The target is the dual-action ribosomal maturation protein DarP, from unclassified Betaproteobacteria.

Target sequence: MQDEQDEQDEPTSKTRKKKDMLALQKLGVQLVELNEQQLESMQLPEALLEAVQEAGRLTKHEARRRQMQYIGRLMREIDAAPIRDRLEQWQGQGREHTAQMHAIERWRDELVAGDPALVRFLHEYPGANSQQLRTLIRNARREQRAALPPRSYRELFRALREMTTKEPAADA

Starting minibinder: QSKKKKKKKKKKNEKEVQKLEKKVRKLREKYLEYKEENPDGDDEKLRQAKKAYKKQLRKLVQFLLQNP

Predicted structure:
């Protein structure tokens, strides 16, 4: 008779509601991790915005945890789907951003190592500033050969980032 | 006098780069036009357009990196 107290409906309604609540709490954590520019673009209801900003100021784990629970409750009172969609977009952009940084590092090293890489780069990025690339590549190669501070090597990364992360904005 | 000669050569080279870049852009546009019309990618005109574009791009890069 001791087994009569087992859960009866645990894989259906109760499990779904617990997962929904945990999902809202995770969205709240993601909101707190946004920078101010991203947070402003979310156009959150004022109470939610203030709660998210307060969570970002809290440094003690216990206070922050309670604030996150409060944020989760606020999100139950609104339509969270637009918030989830926007956060998923930025999460995908964040992973793409990291992968793009690694690709830029590979491009930089290949461009410094040999001339054929510039052919491949200009094929893939035809709007790139070829004169700027020429100058930076030649200077970076000189820096490496002479064991000088890698000023142009670092500047090449910045230039490549601008050339490769820029959306095609020209209406040509 | 040596500085004046280097300055004139640099300006001449920049103009030549601009000419080569213009040729590359025109050949790329033609290649992309054929590519859009031939999505399977096995047309001889598409192959020749790609080859001409890539050849011109290599000429541009060679000029860019070989001149002082």
């Amino acid at each position: 008779m001791q087994d009569e107290q087992d859960e009866q409906d645990e894989p259906t309604s109760k499990t779904r509601k617990k997962k929904d609540m945990l999902a809202l709490q995770k969205l709240g954590v993601q909101l707190v991790e946004l920078n101010e520019q991203q947070l402003e673009s979310m156009q959150l209801p004022e109470a939610l915005l203030e709660a998210v900003q307060e969570a970002g100021r809290l440094t003690k784990h216990e206070a922050r945890r309670r604030q996150m629970q409060y944020i989760g409750r606020l999100m139950r009172e609104i339509d969270a789907a637009p918030i989830r969609d926007r956060l998923e977009q930025w999460q995908g952009q964040g992973r793409e951003h990291t992968a793009q940084m690694h690709a830029i590092e590979r491009w930089r090293d290949e461009l410094v190592a040999g001339d054929p890489a510039l052919v491949r780069f200009l094929h893939e990025y035809p709007g790139a500033n070829s004169q700027q690339l020429r100058t930076l590549i030649r200077n970076a190669r000189r820096e490496q050969r002479a064991a000088l501070p890698p000023r142009s090597y670092r500047e090449l990364f910045r230039a490549l980032r601008e050339m490769t992360t820029k959306e095609p904005a020209a209406d040509a | 006098q040596s500085k004046k000669k280097k300055k004139k050569k640099k300006k001449k080279n920049e103009k030549e780069v601009q000419k080569l870049e213009k040729k590359v852009r025109k050949l790329r546009e033609k290649y992309l036009e054929y590519k859009e019309e031939n999505p399977d990618g096995d047309d001889e005109k598409l192959r020749q357009a790609k080859k001409a574009y890539k050849k011109q791009l290599r000429k541009l890069v060679q000029f860019l990196l070989q001149n002082p």

Every structure here is a computational prediction, and every outcome is calculated from the modelled interface rather than measured.

## Candidate 1

Swapping K10Q, E21N, R28F and V61I into the starting binder is predicted to improve binding. In a shifted pose, F28 on helix 1 keeps the arginine's contact with target P126 and adds P168 and A170, a nonpolar loop surface that plausibly suits an aromatic ring. N21 still hydrogen-bonds to target S130 and now also to the backbone of A128 and S130. Q10 reaches target R138, which may have repelled the lysine, while I61 on helix 2 keeps V119 and trades L118 for H123.

Binder E14 gains salt bridges to target R134 and R138, though binder Y53 and K54 leave H123. No one swap can be credited, and all four carry forward as the best design so far.

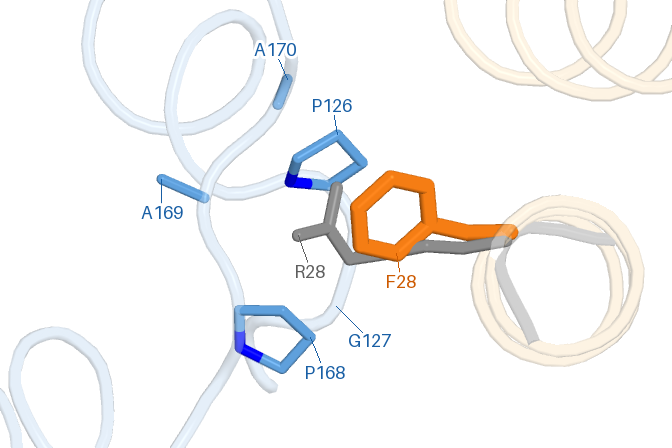
R28F near target P126, P168 and A170, with the old binder laid onto the new pose (old side chain gray, new orange, target residues blue). Throughout, dashed lines are the polar contacts of just the one model drawn; a bond that most other predictions lack is treated as absent in the text.

## Candidate 2

V17L, F28T, I61F and N67L give a far poorer predicted binder, with no reliable placement on the target. Threonine may be too small to cover the target prolines as F28 does, and phenylalanine may crowd the spot where I61 meets target V119 and H123.

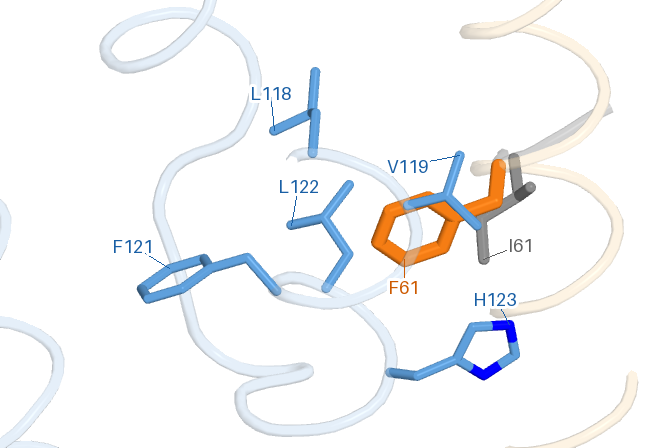
I61F near target V119, L122 and H123, with the variant laid onto the earlier pose.

## Candidate 3

L32N and L65F are predicted to be tolerated, with no real gain, and are not kept. N32 touches target P168 as the leucine does, suggesting that this position need not be hydrophobic. F65 loses the leucine's contact with target V119, at no evident net cost.

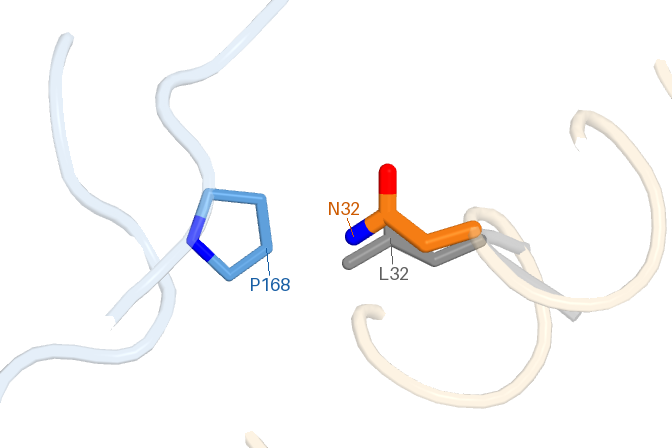
L32N beside target P168.

## Candidate 4

With Q10W, V17E, K35R and N67E, the binder is predicted to bind more weakly. V17 rests against target S130, Q131 and R134; E17 instead hydrogen-bonds to the first two and forms a salt bridge with R134. However, binder E14 loses its bridges to R134 and R138, perhaps because the neighboring acids compete. W10 and E67 lose their contacts with target R138 and R134, respectively, while R35 preserves the lysine's bridge to D171.

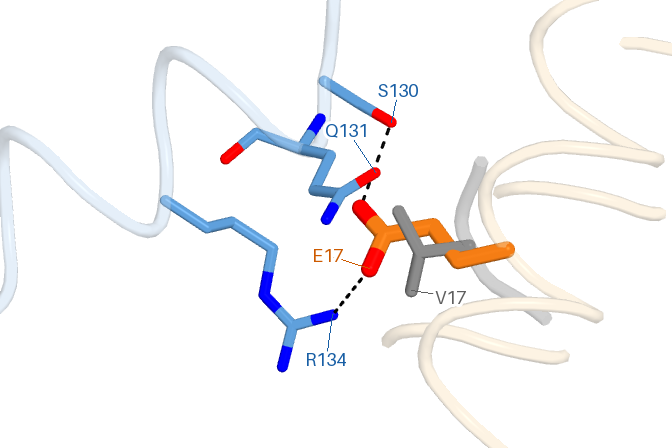
V17E among target S130, Q131 and R134.

## Candidate 5

S2G, E14D, Q18A and L64I leave predicted binding about the same and are not adopted. The shorter D14 still pairs with target R134 and R138, A18 still touches Q131, and I64 still lies against R134. Binder position 2 has no lasting target contact either way.

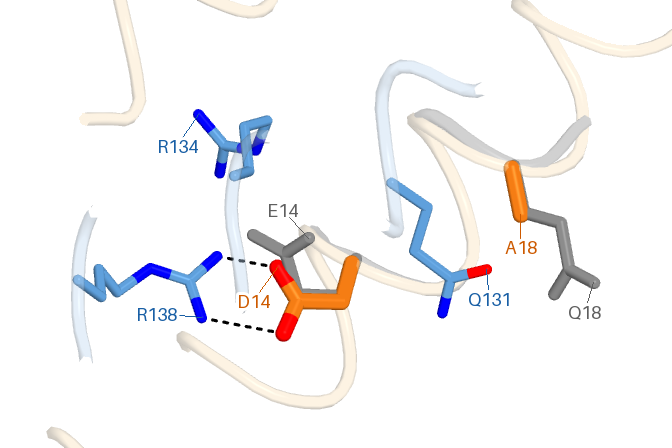
E14D and Q18A with target Q131, R134 and R138.

## Candidate 6

V24W, F28Y, Y53M and L64Q are predicted to be highly damaging, leaving the binder's position uncertain. Binder V24, F28 and Y53 all gather around target P126, so changing them together, especially with a bulky tryptophan, may spoil that fit. The tyrosine's added hydroxyl cannot be judged separately.

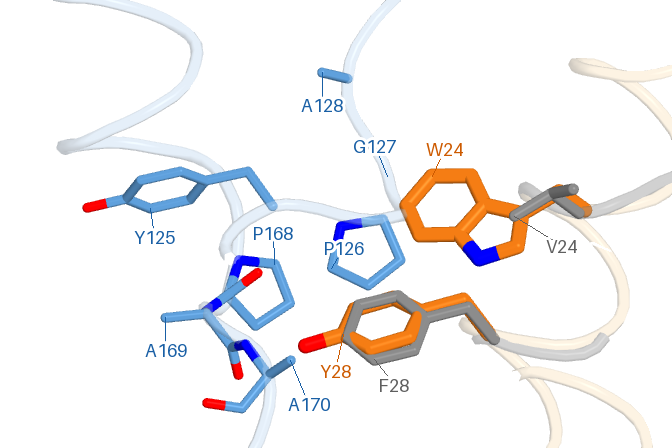
F28Y and V24W near target P126, P168 and A170, with the variant laid onto the earlier pose.

## Candidate 7

E14D, F28L, L60I and L64V are predicted to impair binding severely, and no convincing complex emerges. Since E14D is tolerated in candidate 5, suspicion falls on the others. L28 gives up the ring against the target prolines, and β-branched I60 and V64 may fit helix 2 less well near target L122 and R134.

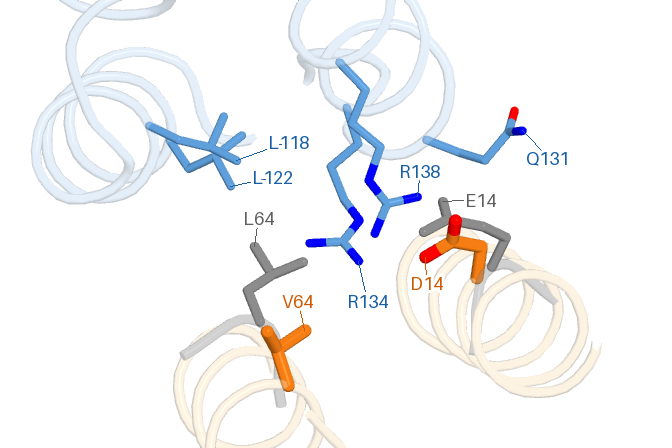
L64V and E14D near target L122, R134 and R138, with the variant laid onto the earlier pose.

## Candidate 8

The binder carrying R25Y, F28I, I61N and P68Q is predicted to bind much more weakly, without a trustworthy pose. The swaps remove R25, which hydrogen-bonds to the backbone of target G127, along with the F28 ring. They also put a polar amide where I61 meets nonpolar target V119. Any of these could contribute.

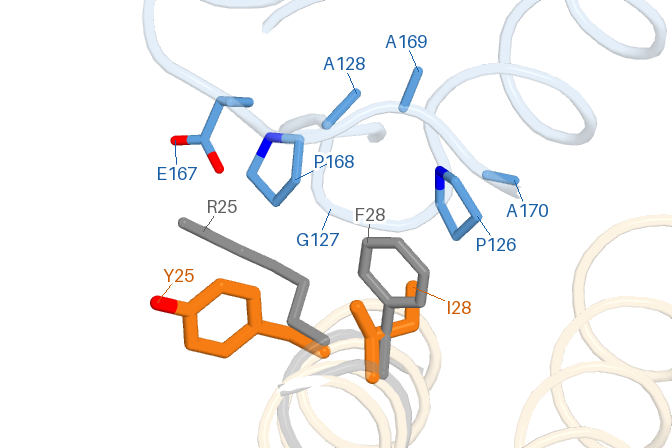
F28I and R25Y near target P126, G127 and P168, with the variant laid onto the earlier pose.

## Candidate 9

Y53F and L57K, both on helix 2, make a much poorer predicted binder that cannot be placed with confidence. L57 sits against target L122 and H123, where burying a charge is probably costly. That seems a likelier cause than losing the hydroxyl of Y53 beside target P126, though neither swap is tested alone.

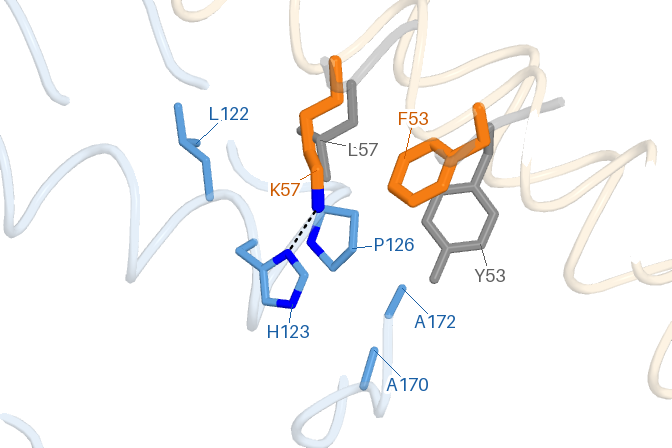
L57K and Y53F with target L122, H123 and P126.

## Candidate 10

Q1M, N21G, L64M and N67P are predicted to impair binding. Glycine loses all of N21's hydrogen bonds to target A128 and S130, and P67 drops the backbone bond to R134. Binder E14 also loses its bridge to R134, and R25 its bond to G127. These losses appear to outweigh the broader reach of M64, which adds target L122 and S130 to the leucine's contact with R134. Binder position 1 stays unengaged.

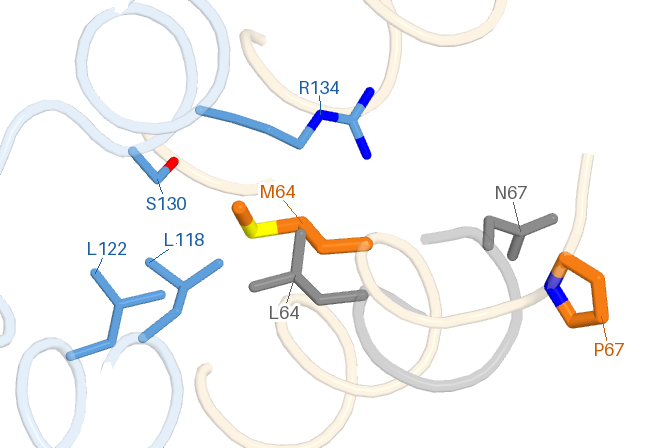
L64M and N67P with target L122, S130 and R134.

## Candidate 11

E14D and L64M are predicted to improve binding. D14 keeps the salt bridges to target R134 and R138 and adds a hydrogen bond to Q131. M64 again extends beyond R134 to L122 and S130, as suits a long, flexible side chain, and binder L65 picks up target D115.

Both swaps appear earlier in combinations that bring no gain, so companion swaps may mask a benefit there, or these two may work together. Both carry forward into the new best design so far.

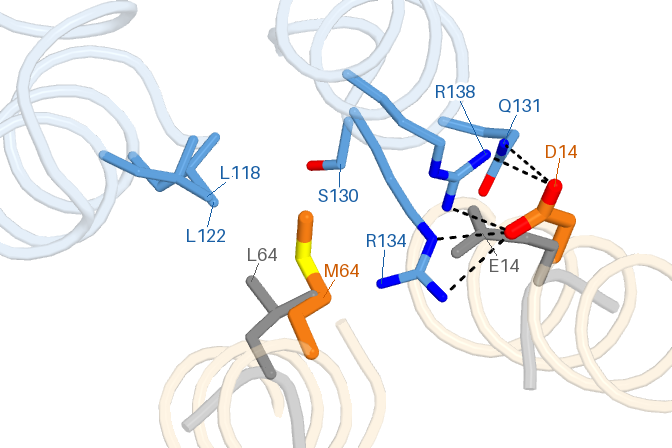
E14D and L64M with target L122, S130, Q131, R134 and R138.

## Candidate 12

Q10T, Q18Y, K35Q and L65F yield a far poorer predicted binder. T10 only grazes target R138, binder D14 loses Q131, and binder I61 loses L122. Yet Y18 settles against target Q131, Q35 hydrogen-bonds to D171, and F65 retains the leucine's contacts with D115 and V119. These mixed changes do not explain so large a drop.

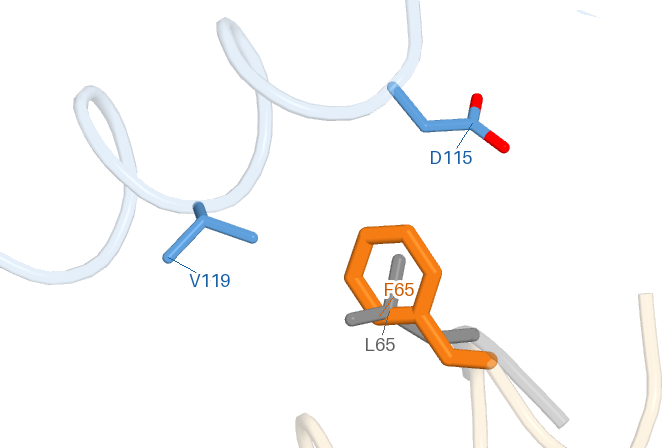
L65F beside target D115 and V119.

## Candidate 13

N13D, N21L, R25G and F28I are predicted to weaken binding greatly, with no dependable pose. Leucine cannot make N21's side-chain hydrogen bonds to target A128 and S130, glycine cannot replace R25 at G127, and the F28 ring is gone. Together, this probably strips helix 1 of its hold on that target loop.

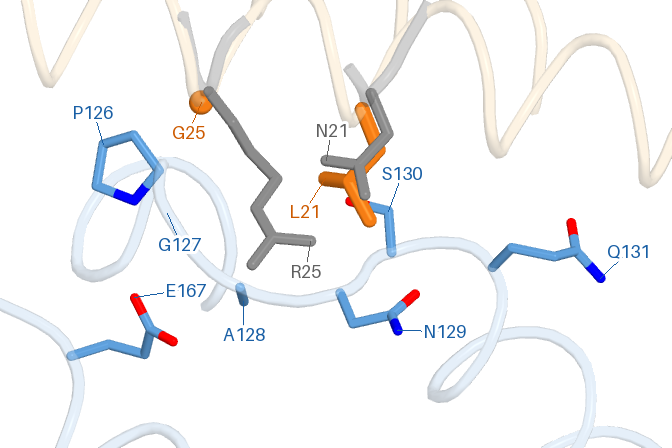
N21L and R25G near target G127, A128 and S130, with the variant laid onto the earlier pose.

## Candidate 14

With V17T, F28V, L65K and P68W, the binder is predicted to bind far more weakly. V28 touches target P126 and G127 but misses P168 and A170, supporting the idea that the ring's reach matters. T17 hydrogen-bonds to target R134 but gives up S130 and Q131. K65 keeps only V119, while W68 moves onto D115 and V119. Binder V24, L57 and I61 lose target P126, H123 and L122, respectively, suggesting wider loosening.

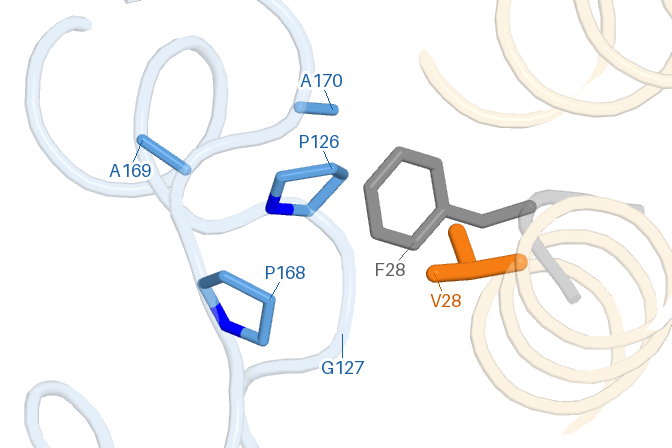
F28V with target P126, G127, P168 and A170.

## Candidate 15

N13H, D14S, R25Q and P68K are predicted to be very damaging, and the pose becomes unreliable. Serine lacks the charge that pairs D14 with target R134 and R138, and glutamine may fall short of G127. Binder N13 and P68 only brush the target, though K68 could bring unwelcome positive charge near those arginines.

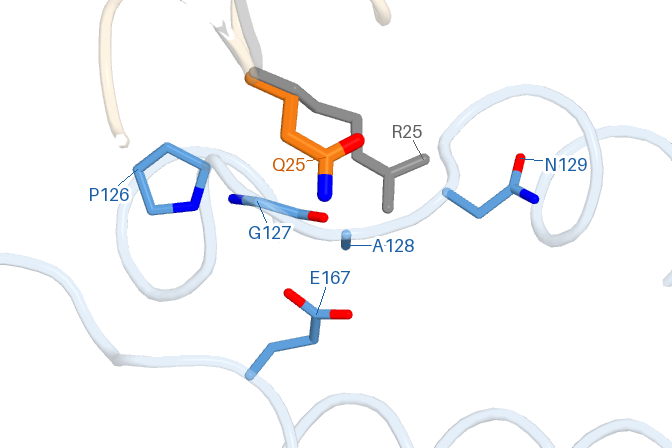
R25Q near target P126, G127 and A128, with the variant laid onto the earlier pose.

## Candidate 16

V17S, Y31A, K50D and L60F give a much poorer predicted binder with no clear binding position. S17 offers less surface to target S130, Q131 and R134, and F60 may crowd S130. Alanine cannot make Y31's hydrogen bond to target D171, which D50 may also repel.

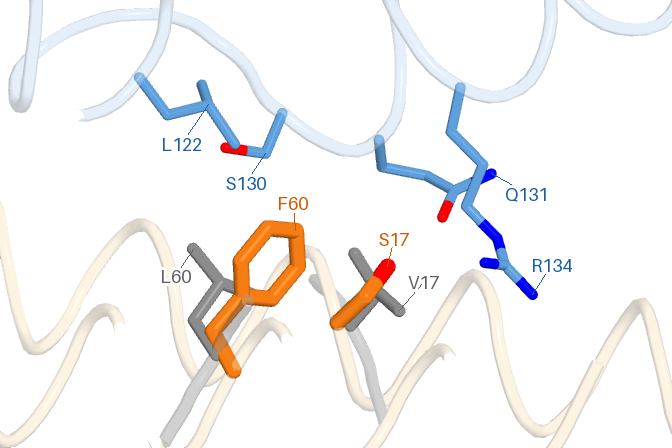
V17S and L60F near target S130, Q131 and R134, with the variant laid onto the earlier pose.

## What the predictions favor

Candidate 11 is the best overall, combining K10Q, E14D, E21N, R28F, V61I and L64M. It has a confidently modelled interface and is a far better predicted binder than the start.

Final sequence: QSKKKKKKKQKKNDKEVQKLNKKVRKLFEKYLEYKEENPDGDDEKLRQAKKAYKKQLRKLIQFMLQNP

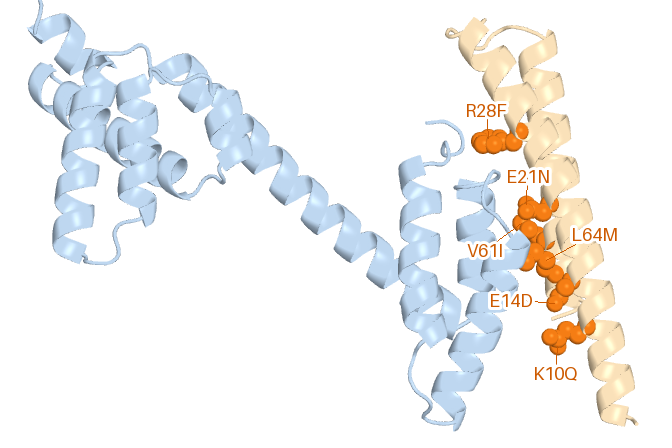
The final complex, with the target pale blue, the binder pale orange and side chains that differ from the start as orange spheres.

Because swaps always come in groups, the preferences at individual positions are inferences. On binder helix 1, the predictions favor phenylalanine at 28, spanning target P126, P168 and A170, with V24 and helix 2's Y53 also around P126. Every candidate that replaces F28 fares far worse. They also favor hydrogen-bonding side chains at N21, R25 and Y31, facing target A128/S130, G127 and D171, respectively. An acid at 14 pairs with target R134 and R138, flanked by neutral Q10 and compact, nonpolar V17.

On helix 2, the predictions favor hydrophobic L57 and I61 against target V119, L122 and H123, and methionine at 64 reaching L122, S130 and R134. Just beyond it, the backbone of binder N67 bonds to target R134.

The changes to avoid are charged or polar side chains at 57 and 61, added bulk at 24, a second acid at 17, and loss of the polar groups at 14, 21 and 25. Binder positions 2 and 32 appear more forgiving.